The target is the integron gene cassette protein.

Target sequence: MPTIRIRMTGSREDADTLLTILHGIDGIEHVEEIDDETAYARDDSSSNELTDDNGSELFMIEVLAADRLHGDAVRAVTEVEASLLGAVVEFVDEF

Starting minibinder sequence: NSIERIVRFMIRFIRRDIEAAKRRGDKRVFERALRTLEPIVREAGDEEFEEDFEELREAVESL

Folding the sequences together gives this model.
């Protein structure tokens, strides 16, 4: 049960689009947007960001894949869609 | 089987998104996606998926 943790910087529309696509993948056990687990880091003006935050919001999405191959598919889909949306994504070990 | 369903999904997803990429020229992300898809297609062992994969590879090369 690989867990794919996606940190996304973009618009609400971008996040909803990605969530819809991920929900459509067979063999994905669970897709969930994670609220405020890192709220302290987001709200803190001392937070260091990897990308420019031009009014974009931070979204955290967790995907539980059935196996490694499904996890790899999730990563590929996420990168392609983020590139087309103009959003930035990062795969992290924890939020 | 779930392997066949994920391959079918990824082929359709990439095919659709290549059309969008023709206007933007975002080739590198598609090349990486195909490298991920290739072993999955091979595990499925379906001739139609292998043909579809080669079509996608040619399409990405022409981006």
């Amino acid at each position: 049960m690989p867990t794919i943790r996606i940190r996304m910087t973009g618009s609400r529309e971008d996040a909803d689009t990605l969530l819809t696509i991920l929900h459509g993948i067979d063999g994905i056990e669970h897709v969930e947007e994670i609220d405020d687990e890192t709220a302290y880091a987001r709200d803190d003006s001392s937070s260091n960001e990897l990308t420019d935050d031009n009014g974009s919001e931070l979204f955290m999405i967790e995907v539980l894949a059935a196996d490694r191959l499904h996890g790899d598919a999730v990563r590929a889909v996420t990168e392609v869609e983020a590139s087309l949306l103009g959003a930035v994504v990062e795969f992290v070990d924890e939020f | 089987n779930s392997i066949e369903r994920i391959v079918r999904f990824m082929i359709r997803f990439i095919r659709r998104d290549i059309e969008a990429a023709k206007r933007r020229g975002d080739k590198r992300v598609f090349e990486r996606a195909l490298r991920t898809l290739e072993p999955i297609v091979r595990e499925a062992g379906d001739e139609e998926f292998e043909e579809d994969f080669e079509e996608l590879r040619e399409a990405v090369e022409s981006l």

All structures and effects on binding described here are computed predictions, not laboratory measurements.

## Mutant 1: A21Q

The starting design is the first parent sequence, the running best against which a mutant is compared. A21Q replaces an alanine on binder helix 1 that grazes target L84. The mutant ranks about the same and is not kept. Q21 finds no lasting contact, while binder I40 gains target L69 and binder A20 loses target L84.

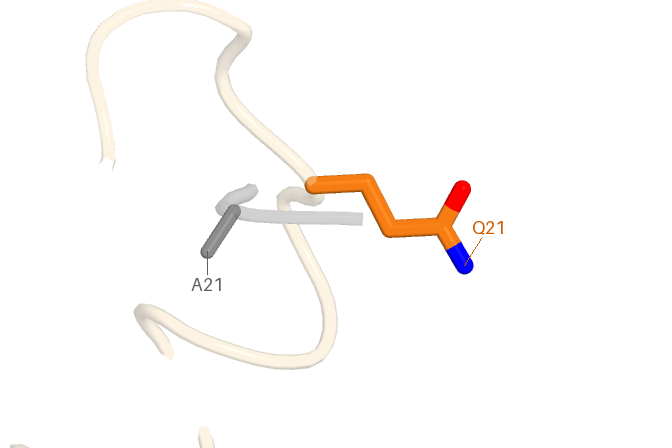
A21Q, with the old binder laid onto the new pose, the old side chain gray and the new orange; target residues, blue elsewhere, are too distant to draw. Only one of the repeated predictions is pictured each time, with dashes for its possible hydrogen bonds; only those that persist from model to model count as bonds in the text.

## Mutant 2: F9M

F9M changes a helix 1 phenylalanine resting against target I25. It ranks worse and is discarded. The mutant cannot be placed reliably, so its contacts are unknown, but a flexible methionine may cover this surface less well than a flat ring.

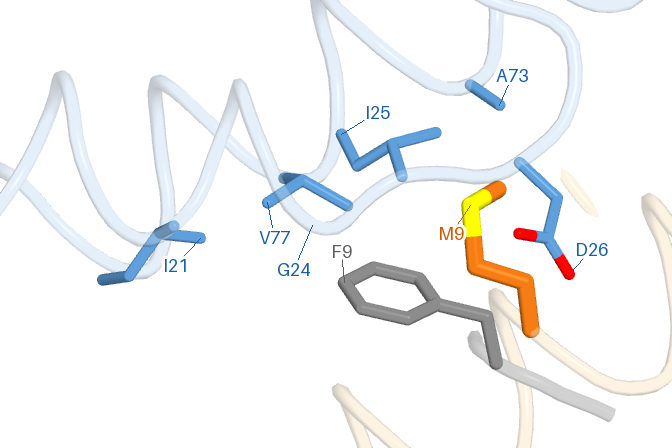
F9M with target I21, G24, I25, D26, A73 and V77.

## Mutant 3: D26N

D26N neutralizes a binder loop aspartate that hydrogen bonds to target S83. The ranking is essentially unchanged, and the parent sequence stands. Asparagine preserves the bond, suggesting that the negative charge is dispensable.

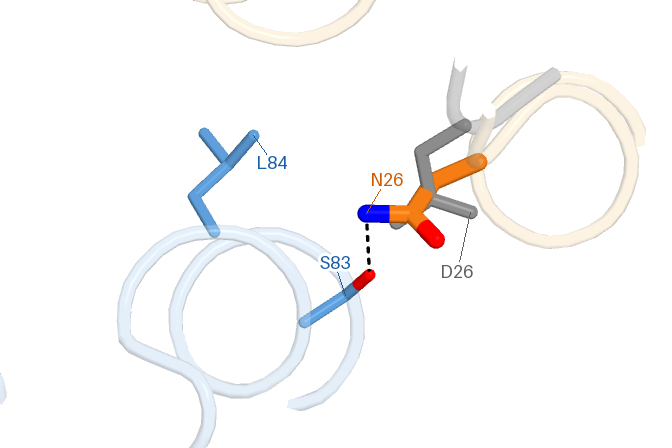
D26N beside target S83 and L84.

## Mutant 4: I6L

On helix 1, I6L alters a side chain lying against target H70 and A73. This mutant ranks better and becomes the parent sequence. L6 keeps both partners, and binder F9 now also reaches target G24. Leucine branches farther from the backbone and suits helices better than isoleucine, which may help this segment settle against the target.

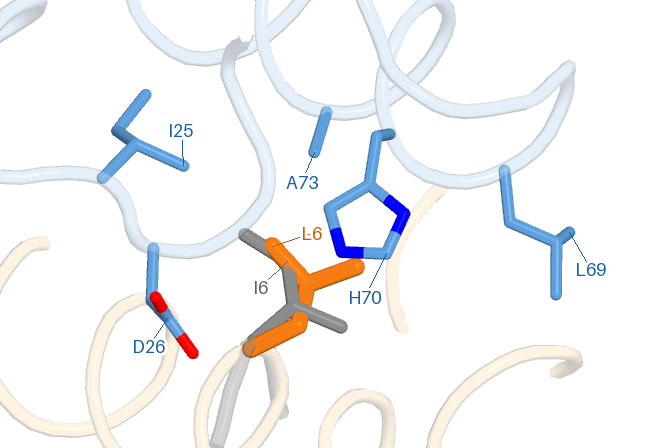
I6L among target I25, D26, L69, H70 and A73.

## Mutant 5: R24Q

R24Q shortens a helix 1 arginine that leans on target L84 and hydrogen bonds to its backbone. The mutant ranks level with the parent sequence and is set aside. Q24 only brushes L84, so the arginine's bond seems to contribute little.

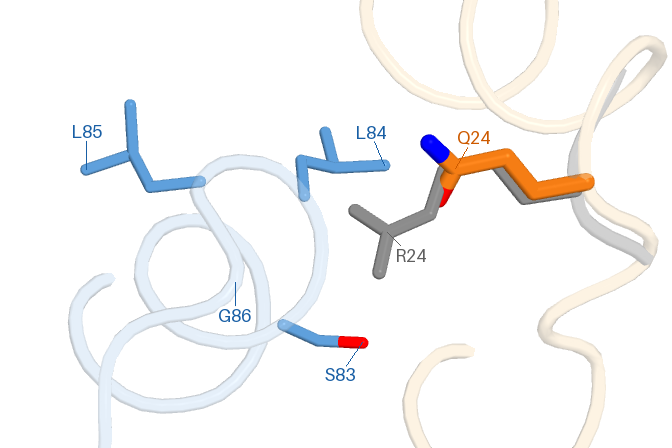
R24Q near target S83, L84, L85 and G86.

## Mutant 6: F13Y and R24L

Two helix 1 edits come together. F13Y adds a hydroxyl to the ring contacting target I21, V77 and V80, and R24L replaces the arginine bonded to target L84. The pair ranks better, and both are carried forward.

Y13 retains the nonpolar contacts and adds hydrogen bonds to the target's E81 side chain and the backbone of V77 and E81. L24 lies against target S83 and L84, while binder D26 loses its bond to S83. Tyrosine plausibly suits a hydrophobic patch with polar groups at its edge, although neither edit can be credited alone.

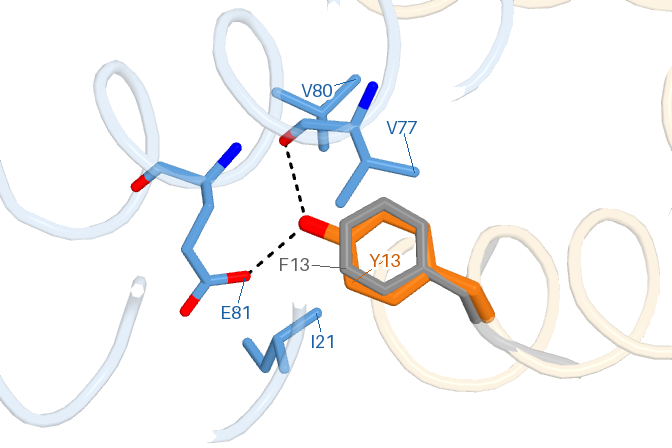
F13Y with target I21, V77, V80 and E81.

## Mutant 7: D26K

D26K reverses the charge of the binder loop aspartate, now without a stable target partner. It ranks better and joins the parent sequence. K26 rests against target S83, while binder Y13 gives up its bond to the backbone of target V77. The benefit may come from lysine's long hydrocarbon stem, since no salt bridge appears.

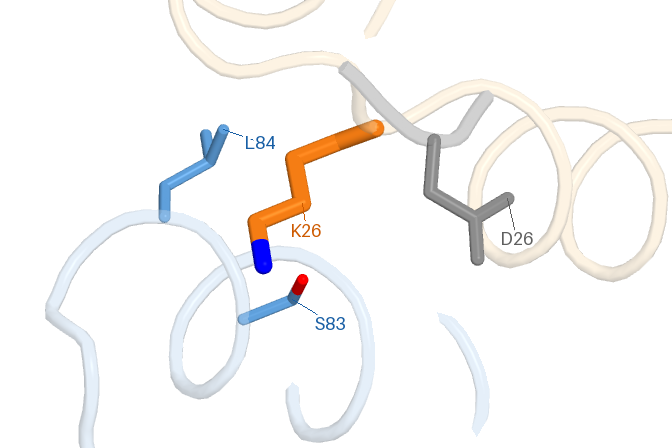
D26K beside target S83 and L84.

## Mutant 8: E43R

On helix 2, E43R replaces a glutamate touching target L69. The ranking holds steady, and the edit is dropped. Arginine touches the same leucine, so this contact appears indifferent to charge.

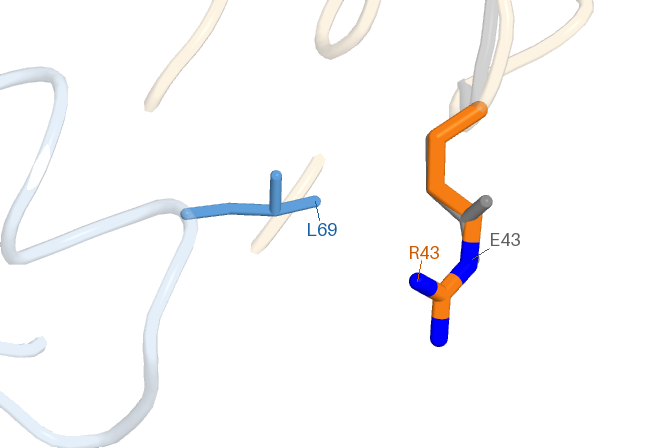
E43R next to target L69.

## Mutant 9: L24Y

L24Y puts an aromatic ring in place of the helix 1 leucine adjoining target L84. The mutant ranks worse, so leucine stays. Y24 makes no persistent target contact. Because glutamine earlier gave up most of this contact without penalty, the ring's bulk may be part of the problem.

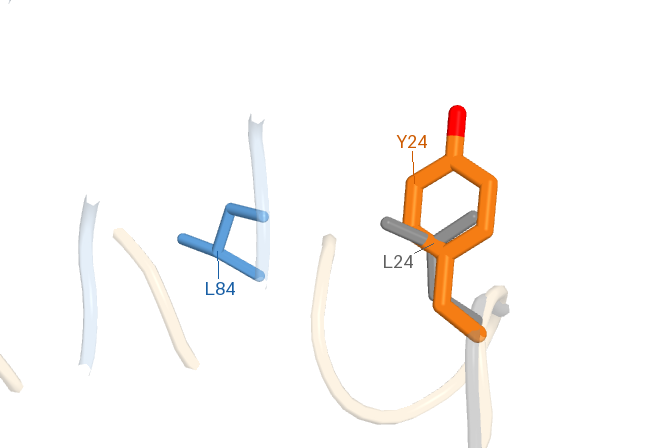
L24Y with target L84.

## Mutant 10: R16Y

R16Y exchanges a helix 1 arginine that only skims target I21 and E81. Ranking about the same, it is not adopted. Binder A20 gains contact with target L84, but Y16 has no regular partner, suggesting a peripheral position.

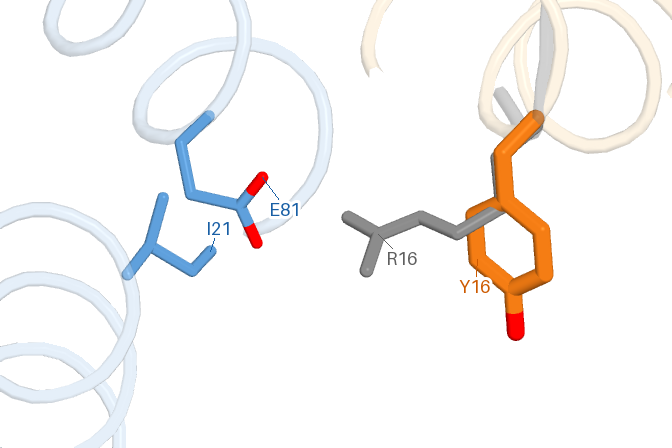
R16Y near target I21 and E81.

## Mutant 11: S2P

At the start of helix 1, S2P removes a serine that hydrogen bonds to target H70. The mutant ranks alongside the parent sequence, which is retained. P2 hardly reaches H70, and binder I3 loses target L69, so neither interaction seems essential here.

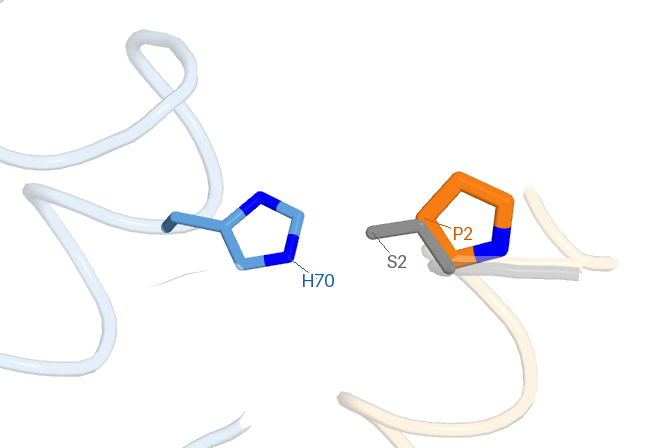
S2P beside target H70.

## Mutant 12: L6I and F9Q

L6I restores isoleucine where helix 1 meets target H70 and A73, while F9Q replaces the ring covering target G24 and I25. The mutant ranks far worse and is rejected.

I6 keeps its partners and adds target I25. Q9 contacts target I25 and D26 and hydrogen bonds to the backbone of target G24 and D26. Binder L37 and I40 gain contacts around target A73, but binder Y13 loses target I21 and V80, and binder I3 loses target L69. The new polar bonds apparently cannot offset this disturbed hydrophobic packing, though each edit's share is unresolved.

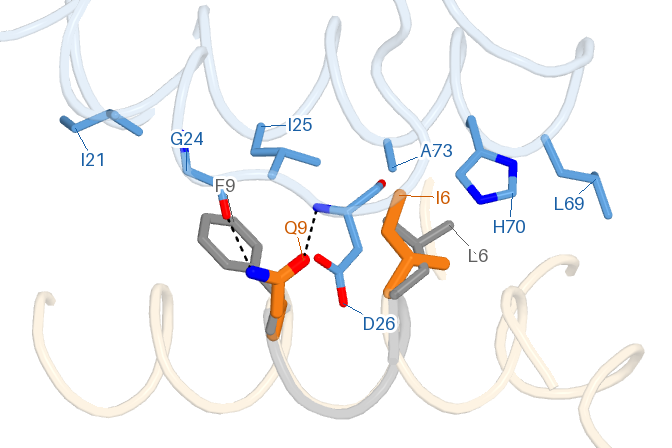
L6I and F9Q with target I21, G24, I25, D26, L69, H70 and A73.

## Mutant 13: K26S

K26S shortens the loop lysine lying against target S83. It ranks worse, and lysine is retained. S26 hydrogen bonds to S83, but binder F30 loses target L84 and binder I3 loses target L69. Together with the aspartate and asparagine results, this suggests that a long side chain serves better here than a short hydrogen bonding one.

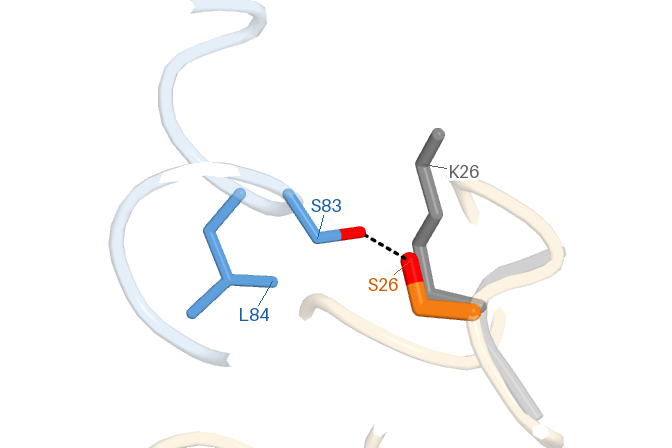
K26S beside target S83 and L84.

## Mutant 14: I3Q and A20I

In helix 1, I3Q makes a residue touching target L69 polar, and A20I enlarges one that grazes target L84. The combination ranks worse, and neither edit is kept. I20 now sits against L84, but Q3 scarcely meets L69, and binder K26 and E43 lose target S83 and L69, respectively. Poorer coverage of L69 is a possible cause, though crowding by I20 cannot be excluded.

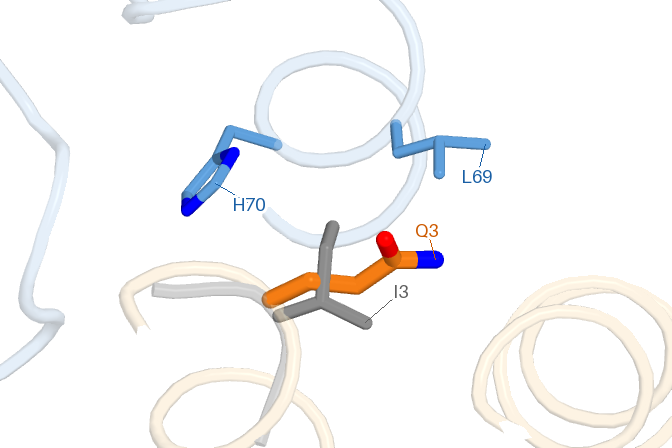
I3Q near target L69 and H70.

## Mutant 15: Y13H

Y13H replaces the helix 1 tyrosine that spans target I21, V77 and V80 and hydrogen bonds to E81. The mutant ranks far worse and is discarded. H13 still touches I21 and bonds to the E81 side chain, but loses both valines and the backbone bond, while binder D17 gains target V80. The smaller, more polar ring probably leaves the hydrophobic patch underfilled.

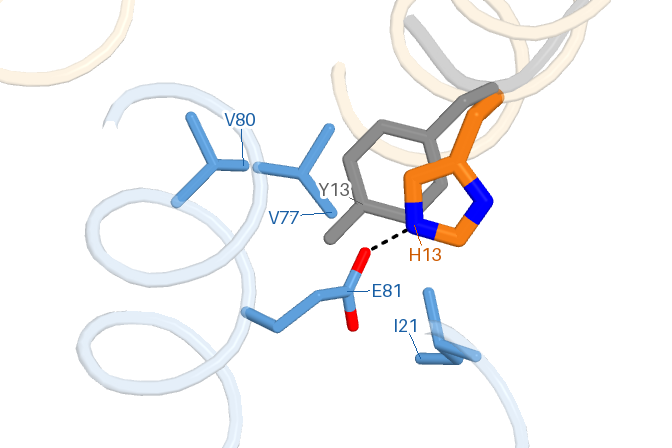
Y13H with target I21, V77, V80 and E81.

## Mutant 16: S2P and D46S

S2P again removes the serine bonded to target H70, now alongside D46S in a loop position with no stable target contact. The ranking barely moves, and both are left out. P2 only brushes H70 and S46 remains unengaged, consistent with both positions being tolerant.

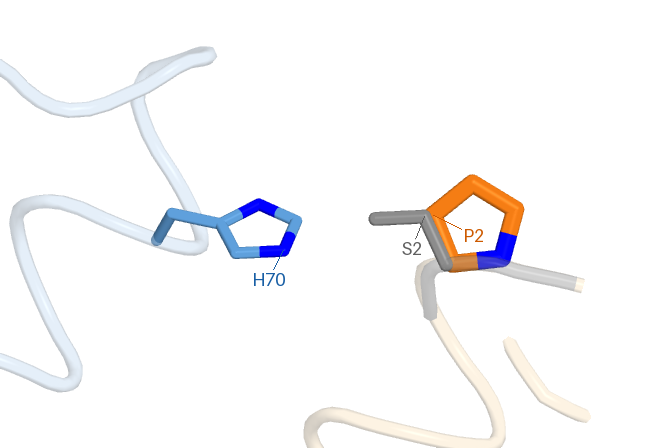
S2P next to target H70.

## Mutant 17: N1S

N1S changes the binder's first residue, which has no lasting target contact. The mutant ranks better and becomes the parent sequence. S1 has no such contact either, so the contacts do not explain the gain.

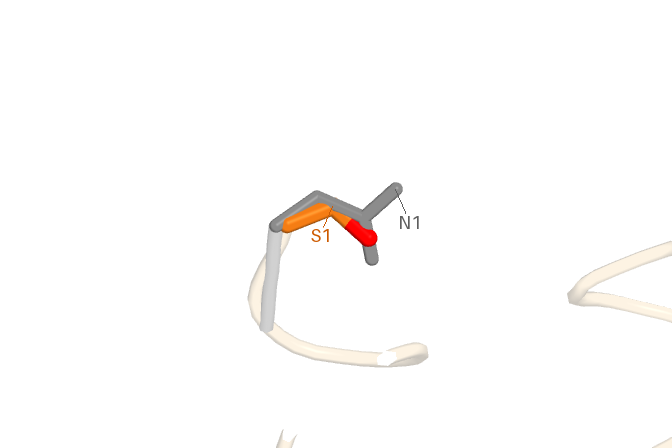
N1S, with no target residue near enough to draw.

## Mutant 18: E48R

E48R reverses a charge on helix 3 that does not engage the target. It ranks about the same and is not retained. R48 is likewise unengaged, which probably explains the indifference.

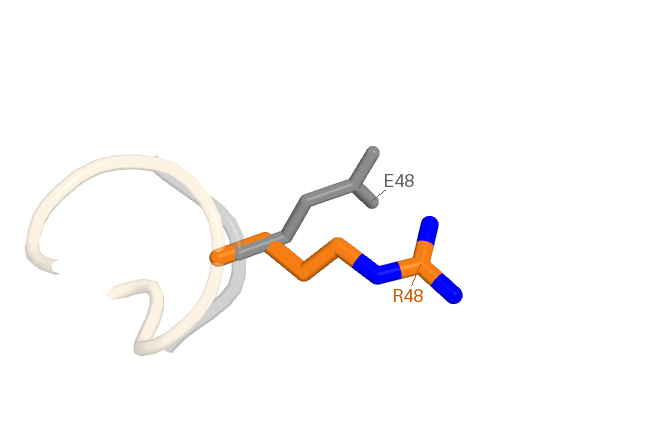
E48R, with no target residue within drawing range.

## Mutant 19: P39E

P39E replaces a helix 2 proline lacking a regular target partner. The mutant ranks on a par with the parent sequence, which stands. E39 forms a salt bridge with target R68 but approaches the negatively charged target D72, and binder M10 loses target V77. These effects may cancel.

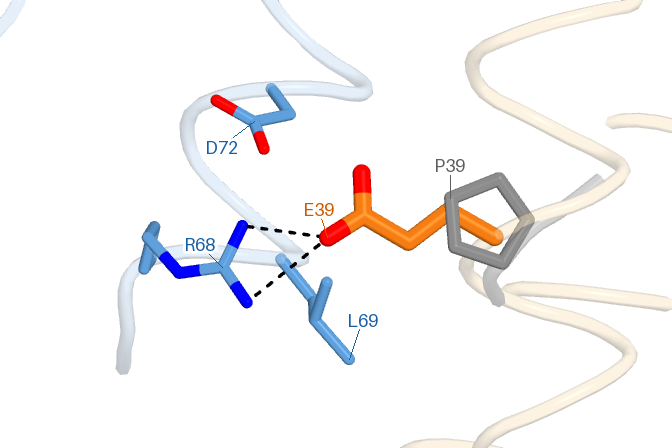
P39E among target R68, L69 and D72.

## The final design and the target's preferences

The best design is mutant 17, which carries N1S, I6L, F13Y, R24L and D26K. It ranks far better than the starting design, and its interface is predicted with confidence.

Final sequence: SSIERLVRFMIRYIRRDIEAAKRLGKKRVFERALRTLEPIVREAGDEEFEEDFEELREAVESL

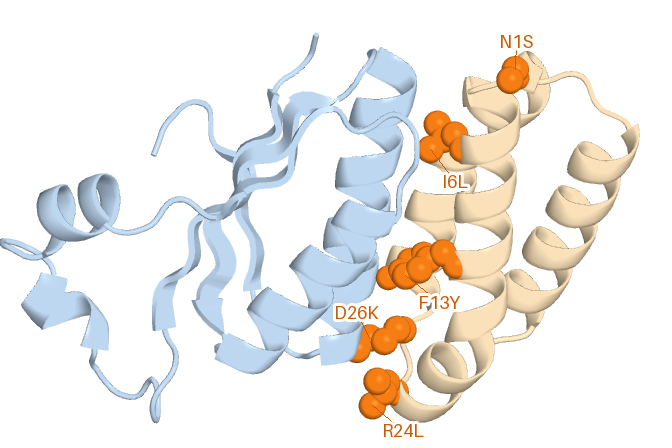
The final complex, with the target pale blue, the binder pale orange and side chains that differ from the start as orange spheres.

The predictions favor a hydrophobic face on binder helix 1: leucine at position 6 against target H70 and A73, phenylalanine at 9 over G24 and I25, and tyrosine at 13 spanning I21, V77 and V80 while bonding to E81. Binder I3 and M10 extend this face. Near target S83 and L84, the favored design has leucine at 24 and a long lysine at 26.

Binder V29, F30, T36 and I40 add packing from helix 2, and binder R5 and R32 form salt bridges with target D26 and E79, respectively, although no mutant tests these positions.

The predictions disfavor smaller or more polar replacements for the rings at 9 and 13, tyrosine at 24 and serine at 26. Overall, they favor preserving nonpolar packing over trading it for a new hydrogen bond.